Fitting a minibinder to a FabZ family protein

A histidine sits on a helix of our target, among valines and a methionine, with a ring that can both pack against carbon and form hydrogen bonds. To one side runs a loop carrying an aspartate, and to the other lies the edge of a beta sheet. The target is a 3-hydroxyacyl-ACP dehydratase FabZ family protein from Paraburkholderia nemoris.

Here is the target sequence: MAAVAAAFEPRADGVEVLAEARSAETLHFELRVPPTLVHFAGHFPGLPILPGVVQVHWAMHLAAEHVPAVRTLASVDRLKFMAPVPPGAVLNLTLAHDAARGRVQFAYRLSGRECASGVIVYREPA

And here is the starting binder, 78 residues long: MPIPFPKISKKERKEAVEEAFKEAKERGLITDDNFEASAIKFKDYILVALKSKKSNRYILFEFDKDLNFIAHVKIIEQ

In silico complex, binder last:
């Protein structure tokens, strides 16, 4: 029964990964937001910005590529959006893996300033 | 400026949103329809967000282009 949908196959659709680096338990990505996202964002209240759910999608799938446990039982807690992200932006994404707590903390920065953050929870605390 | 994401049609949106509500009810994630829905089409995915009108919670569903379920995630916005 559950064997059919136990895990999703990670794929961060629609983003360009310009660079990737690892430092200890933290992954760093430089991401290009496709300039053409303006058009589907323009169907919302007239301001072309990167939808927050797309940021969650990218963080979740990039995390799942490096932390397989994220693929099956993930929730996102403490999600915050602090600043809008325009089309064509270059974002710095950090994924800080806390294996002991079963969590991946993500933060997006635009020009050195945090614009979104949250916590992927793949295991409930003991 | 080129469009990397095809626009979601009115029919596709209606079908994707209906599928998301069906999946959410079958999985016990929601008990009513007091949610605002939005859909975004990627090349190989359709994302549907069901955002609670009453709380800081929403559910993001991911489907393939044939509306087969891929994943969901519960989100708590701060």
């Amino acid at each position: 029964m559950a064997a059919v949908a136990a895990a999703f196959e990670p794929r961060a659709d629609g983003v360009e990964v310009l660079a990737e680096a690892r430092s200890a338990e933290t992954l760093h990505f430089e991401l290009r937001v496709p300039p053409t996202l303006v058009h589907f964002a323009g169907h919302f209240p007239g301001l072309p910005i990167l939808p927050g759910v797309v940021q969650v999608h990218w963080a979740m799938h990039l995390a799942a590529e490096h932390v397989p446990a994220v693929r099956t039982l993930a929730s996102v807690d403490r999600l915050k959006f602090m600043a809008p992200v325009p089309p064509g932006a270059v974002l710095n994404l950090t994924l800080a893996h806390d294996a002991a707590r079963g969590r991946v903390q993500f933060a997006y920065r635009l020009s050195g300033r945090e614009c979104a953050s949250g916590v992927i929870v793949y295991r409930e605390p003991a | 400026m080129p469009i990397p994401f095809p626009k979601i049609s009115k029919k596709e949106r209606k079908e994707a949103v209906e599928e998301a509500f069906k999946e959410a009810k079958e999985r016990g994630l929601i008990t009513d329809d007091n949610f605002e829905a939005s859909a975004i089409k990627f090349k190989d995915y359709i994302l549907v967000a069901l955002k609670s009108k009453k709380s800081n919670r929403y559910i993001l569903f991911e489907f393939d282009k044939d509306l087969n379920f891929i994943a969901h995630v519960k989100i708590i916005e701060q």

All the structures here are computed rather than measured, so every effect on binding is a prediction.

That histidine is the target's His57, and the aspartate is Asp13. The binder lays its sheet against the His57 helix, and its fourth strand pairs with the target's backbone from Val76 to Leu79. Edits are always in the binder, and each variant is compared with the baseline, the best design up to that point.

We begin with Phe42Ile, which is predicted to stabilize the complex greatly. In the loop after the binder's first strand, phenylalanine lies against the target's Asp13, Val54 and His57. Isoleucine keeps Val54 and trades the others for Leu37 and Trp58. The binder's Asp44 also stops sitting close to the like charge of the target's Asp13, and forms a backbone hydrogen bond with the target's Ala12. Perhaps a smaller hydrophobic side chain lets the whole loop settle more comfortably. This variant becomes the baseline.

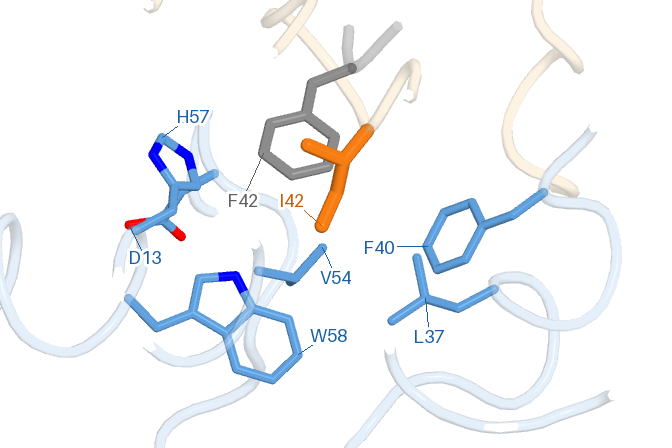
Phe42Ile, with the old side chain in gray, the new one in orange, and the target's Asp13, Leu37, Phe40, Val54, His57 and Trp58 in blue. Each close-up shows one of several predicted models, with close polar atoms joined by dashes; the text goes by what most predictions agree on, which may be fewer bonds.

Ile40Val + Ala49Glu is predicted to be very harmful, and we keep the baseline. Ile40, on the first strand, packs against the target's Phe40 and Pro51, while Ala49, on the second, grazes Val53. The variant cannot be placed reliably on the target. Shortening one hydrophobic side chain could cost packing, and putting a charge beside a valine could be costly too, but we cannot separate the two.

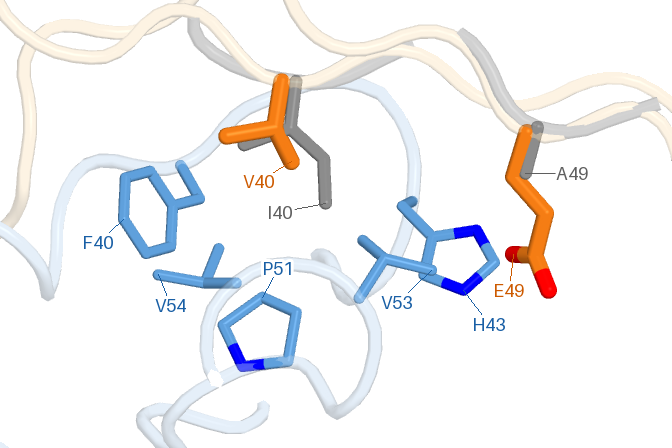
Ile40Val + Ala49Glu laid onto the earlier design's pose, near the target's Phe40, Pro51 and Val53.

With Pro4Trp + Tyr45Val, the prediction is a less stable complex, so neither edit stays. Near the binder's N-terminus, tryptophan reaches the target's Gly14 and Pro34, where proline only brushes Thr36. Tyr45, in the same loop as position 42, spreads across the target's Ala12, Asp13, His57 and His61, whereas valine scarcely reaches His57. The binder shifts, and Asp44 loses its bond to Ala12. Losing the broad tyrosine ring is a plausible cause, though the tryptophan may share the blame.

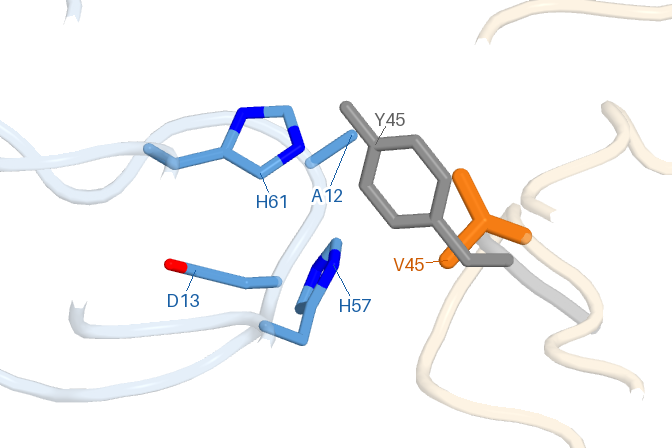
Tyr45Val beside the target's Ala12, Asp13, His57 and His61.

Lys74Pro is predicted to destabilize the complex severely and is set aside. Lys74 lies on the fourth strand, where its backbone hydrogen bonds to that of the target's Val76. With proline, no dependable pose emerges. Proline has no amide hydrogen and generally suits strands poorly, but this variant alone cannot tell us whether the trouble is gaining proline or losing lysine.

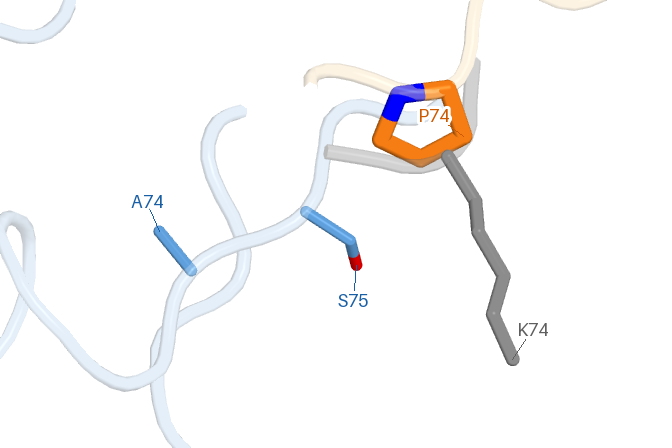
Lys74Pro near the target's Ala74 and Ser75.

Next comes Tyr45Glu + Gln78Asp, predicted to do great harm, and the baseline stands. At the binder's C-terminus, aspartate keeps glutamine's packing on the target's Arg78 and Lys80 and its backbone bond to Leu79, and adds a salt bridge to Lys80. Glutamate at 45, however, retains only a faint touch on His57, and Asp44 again loses its bond to Ala12. Both replacements of Tyr45 give up the same packing, which suggests that the ring matters, although neither comes alone. A new salt bridge does not guarantee a better design.

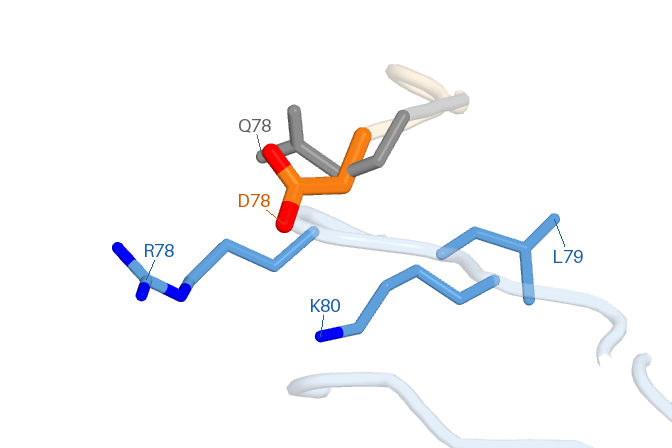
Gln78Asp with the target's Arg78, Leu79 and Lys80.

For Ile3Met + Glu62Leu, we again get a prediction of strong destabilization, and carry neither edit forward. Ile3, in the N-terminal loop, hardly meets the target's Thr36. Glu62, on the third strand, packs against His57 and hydrogen bonds to His61. The variant has no trustworthy pose. Leucine cannot offer a histidine that hydrogen bond, which makes it the likelier culprit, without clearing the methionine.

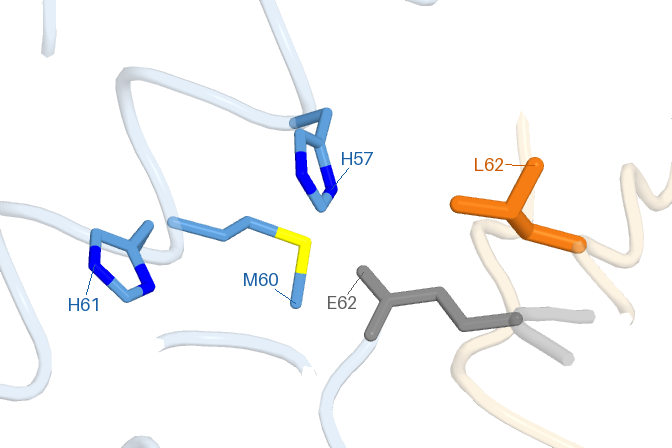
Glu62Leu facing the target's His57, Met60 and His61.

Lys7His + Val73Ala is predicted to be harmful, leaving the baseline as it is. Lys7, in the N-terminal loop, rests on the target's His39, and histidine makes no lasting contact in its place. On the fourth strand, Val73 touches the target's Met60, Ser75 and Val76, spanning helix and sheet, while alanine reaches only Met60. Each edit removes packing, so either could account for the result.

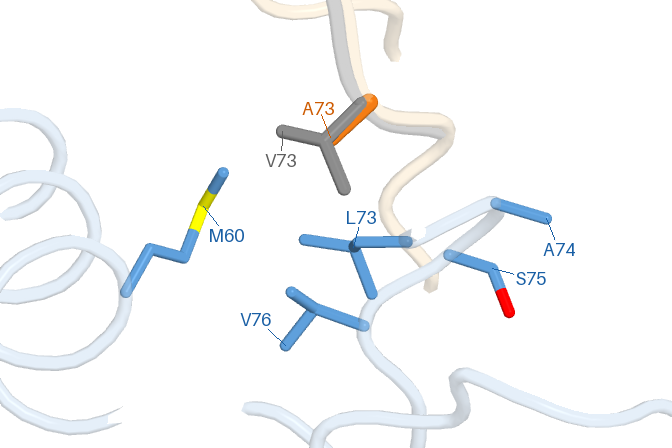
Val73Ala beside the target's Met60, Ser75 and Val76.

On its own, Leu60Phe is predicted to destabilize the complex sharply, so leucine stays. From the third strand, Leu60 fits against Val53 and Val56 on the target's helix. With phenylalanine, the binder's placement becomes uncertain. Both side chains are hydrophobic, so the likely issue is shape: a larger, rigid ring may not fit between the binder's sheet and those valines.

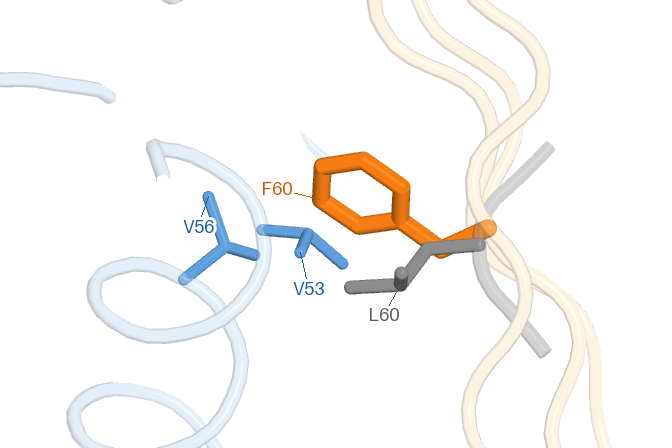
Leu60Phe against the target's Val53 and Val56.

Arg13Trp + Glu77Pro is predicted to be highly harmful and is dropped. The binder's Arg13, in its first helix, has no persistent contact with the target. Glu77, at the end of the fourth strand, packs on the target's Phe81. No convincing pose is found for the variant. Losing that packing or distorting the strand might explain it, as might an effect of tryptophan on the binder's own fold.

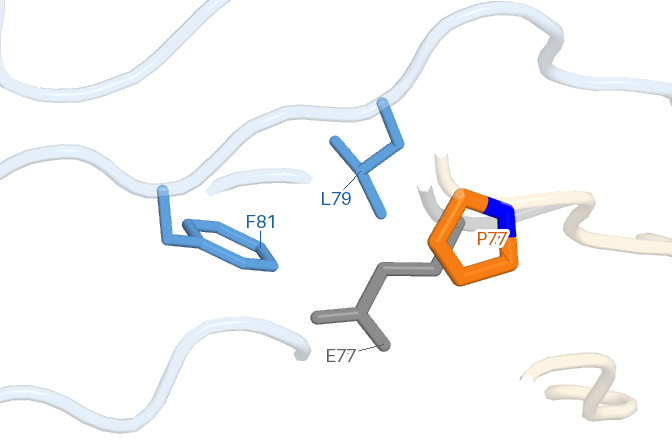
Glu77Pro near the target's Leu79 and Phe81.

The pair Ile3Gly + Glu77Asp is also predicted to destabilize the complex heavily, and the baseline holds. Again we have no reliable pose. Glycine removes a side chain that only skims the target's Thr36, and aspartate keeps the charge at 77 but shortens its reach. Glutamate's length may be needed to lie against the target's Phe81, an idea that fits the proline variant too, though both carry a second edit.

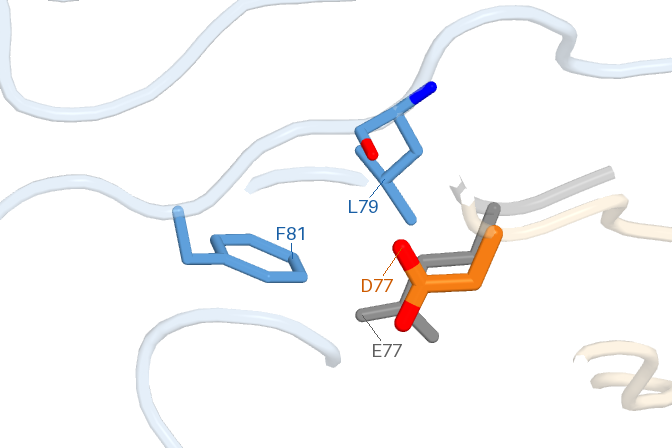
Glu77Asp near the target's Leu79 and Phe81.

Now take Lys74Gln, which is predicted to be very harmful and is not kept. Glutamine could make the same backbone bond to the target's Val76 that lysine does, yet the variant finds no secure placement. Proline's unusual backbone therefore cannot be the whole story at this position. Something about lysine itself seems to matter, and the contacts do not reveal what.

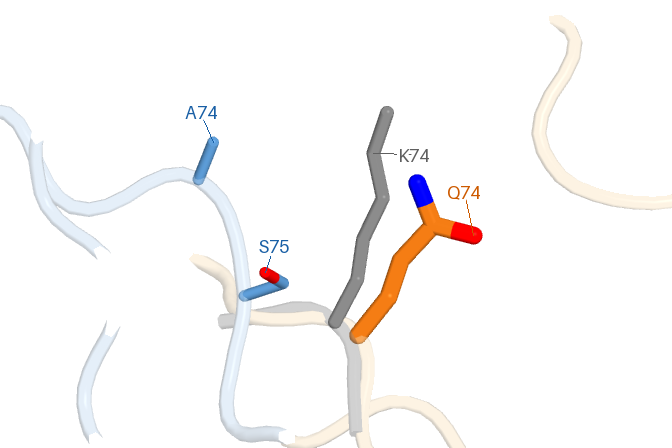
Lys74Gln near the target's Ala74 and Ser75.

The prediction for Pro4Asn is that it destabilizes the complex, so proline remains. Both residues just graze the target's Thr36, and the contacts offer no explanation. Proline may help by stiffening the binder's N-terminal loop, which would also fit the earlier variant with tryptophan here.

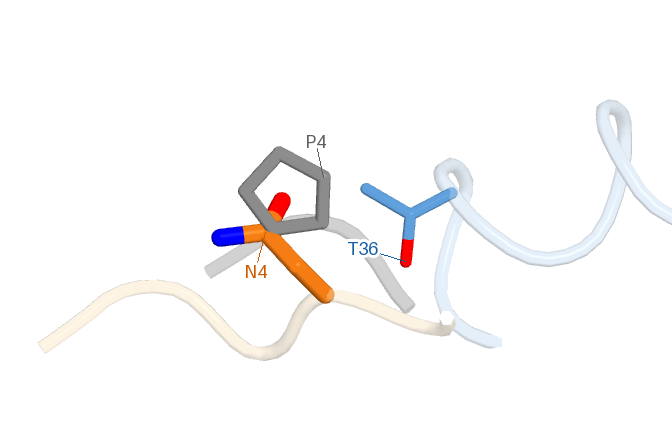
Pro4Asn beside the target's Thr36.

Lys74Arg + Ile75Glu brings a large predicted destabilization, and we stay with the baseline. Arginine preserves the positive charge at the position that pairs with the target's Val76. Next door, glutamate puts a charge where Ile75 packs against the target's Val76 and Leu79. The pose becomes unreliable. Burying a carboxylate there is probably costly, but other replacements of Lys74 fare badly by themselves, so we cannot assume arginine is tolerated.

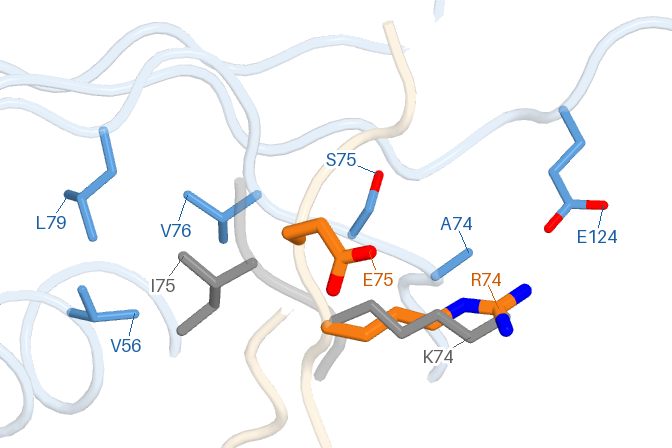
Lys74Arg + Ile75Glu laid onto the earlier design's pose, near the target's Val56, Ala74, Ser75, Val76, Leu79 and Glu124.

Ile3Glu + Lys41Trp is predicted to do substantial harm and goes no further. Ile3 and the first strand's Lys41 lightly touch the target's Thr36 and Phe40, respectively, and neither replacement holds a contact. Elsewhere, Ile42 gains packing on the target's Asp13 and His57, while Glu62 loses its packing on His57 and Glu77 leaves Phe81. Edits at the rim can apparently disturb the interface further in, though these changes do not clearly explain so large an effect.

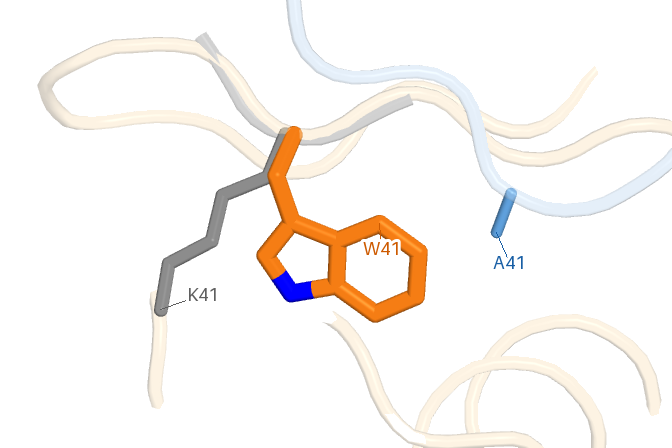
Lys41Trp near the target's Ala41.

Leu47Ile + Leu60Phe is predicted to leave the complex far less stable, and the baseline is unchanged. Leu47, on the second strand, packs against the target's Val54 and His57, and Leu60 against Val53 and Val56. This variant cannot be positioned with any confidence. Since Leu60Phe has a similar effect alone, we learn only that isoleucine at 47 does not rescue it.

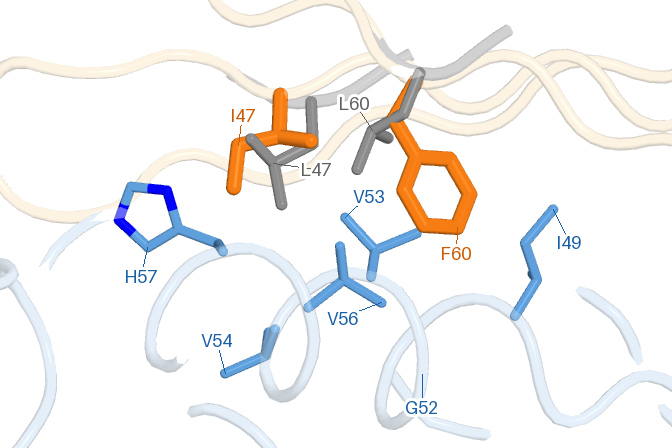
Leu47Ile + Leu60Phe along the target's Val53, Val54, Val56 and His57.

Ile42Leu + Asp44Lys is predicted to be helpful, and it becomes the baseline. Leucine packs on the target's Asp13 and His57, in place of isoleucine's Leu37, Val54 and Trp58. Position 44 gives up Ala12 and instead packs on Asp13. Lys43, Lys44 and Tyr45 now hydrogen bond to Asp13 through backbone atoms, and Glu62 gains packing on His61.

A positive residue plausibly suits the neighborhood of an aspartate, although no salt bridge appears and neither edit can claim the credit alone. Notice that leucine touches residues the original phenylalanine also touches. Reaching Leu37 and Trp58 is evidently not essential, and how the loop meets Asp13 may matter more.

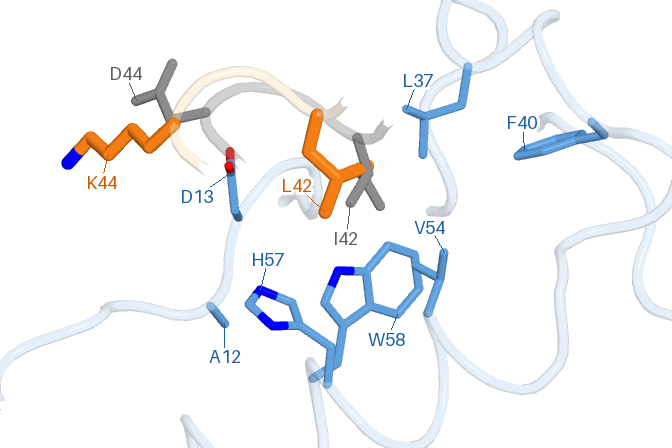
Ile42Leu + Asp44Lys among the target's Ala12, Asp13, Leu37, Val54, His57 and Trp58.

Ala49Leu + Ile76Thr is predicted to destabilize the complex, so neither edit is adopted. Leucine on the second strand packs on the target's Val53, which alanine only brushes. Threonine on the fourth keeps the backbone bonds to the target's Val76, Arg78 and Leu79, but loses isoleucine's packing on Asp77. The binder's Tyr58, Leu60 and Val73 also lose touch with Leu79, Val56 and Val76, respectively. Leucine might be propping the surfaces apart, or threonine might be loosening the strand.

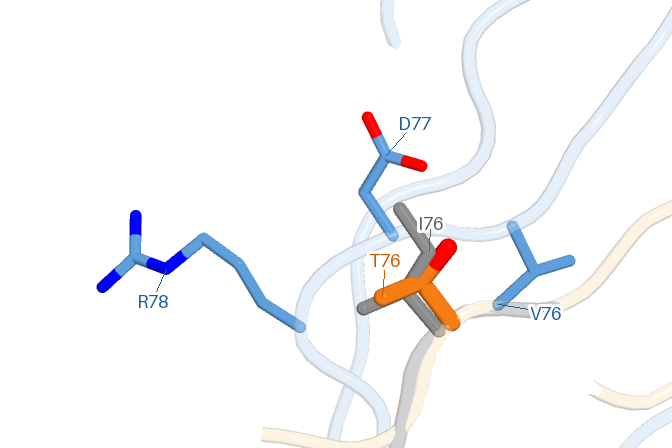
Ile76Thr alongside the target's Val76, Asp77 and Arg78.

The best design overall is thus the Ile42Leu + Asp44Lys variant, which differs from the start by Phe42Leu + Asp44Lys. Its interface is modeled with confidence, and it is predicted to form a much more stable complex than the starting binder.

Here is its sequence: MPIPFPKISKKERKEAVEEAFKEAKERGLITDDNFEASAIKLKKYILVALKSKKSNRYILFEFDKDLNFIAHVKIIEQ

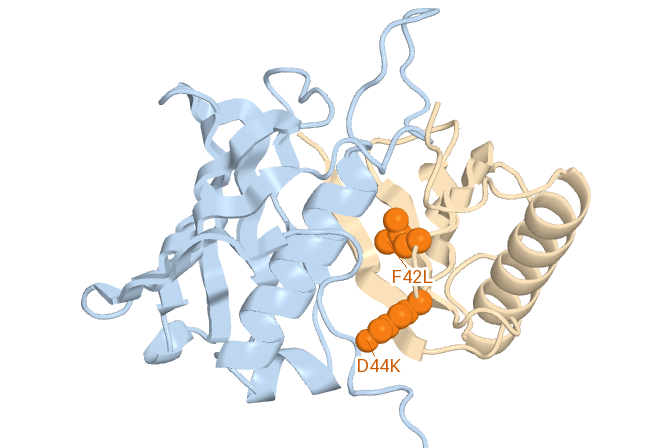
The whole final complex, with the target in pale blue, the binder in pale orange, and the side chains that differ from the start as orange spheres.

So what does this target want? Around its Asp13 and His57, the predictions favor an aliphatic side chain over phenylalanine at binder position 42, with leucine there and lysine at 44 the best combination tried. They favor keeping Tyr45 across the target's His57 and His61, with Glu62 as a hydrogen bonding partner for both. Against the valines of the target's helix, they favor closely fitted hydrophobic residues, Ile40, Leu47 and Leu60, with a small Ala49 beside them. Along the target's sheet edge, they favor a paired strand that keeps Val73, Lys74, Ile75, Ile76 and Glu77. The case for keeping a residue is firmest for Pro4, Leu60 and Lys74, each of which is edited alone.

The predictions argue against a bulky ring at 60 and, more tentatively, against an acid close to the target's Asp13, charges on its hydrophobic patches, and proline in the pairing strand. They also favor judging the interface as a whole, because a new salt bridge or an extra patch of packing can come with greater losses elsewhere.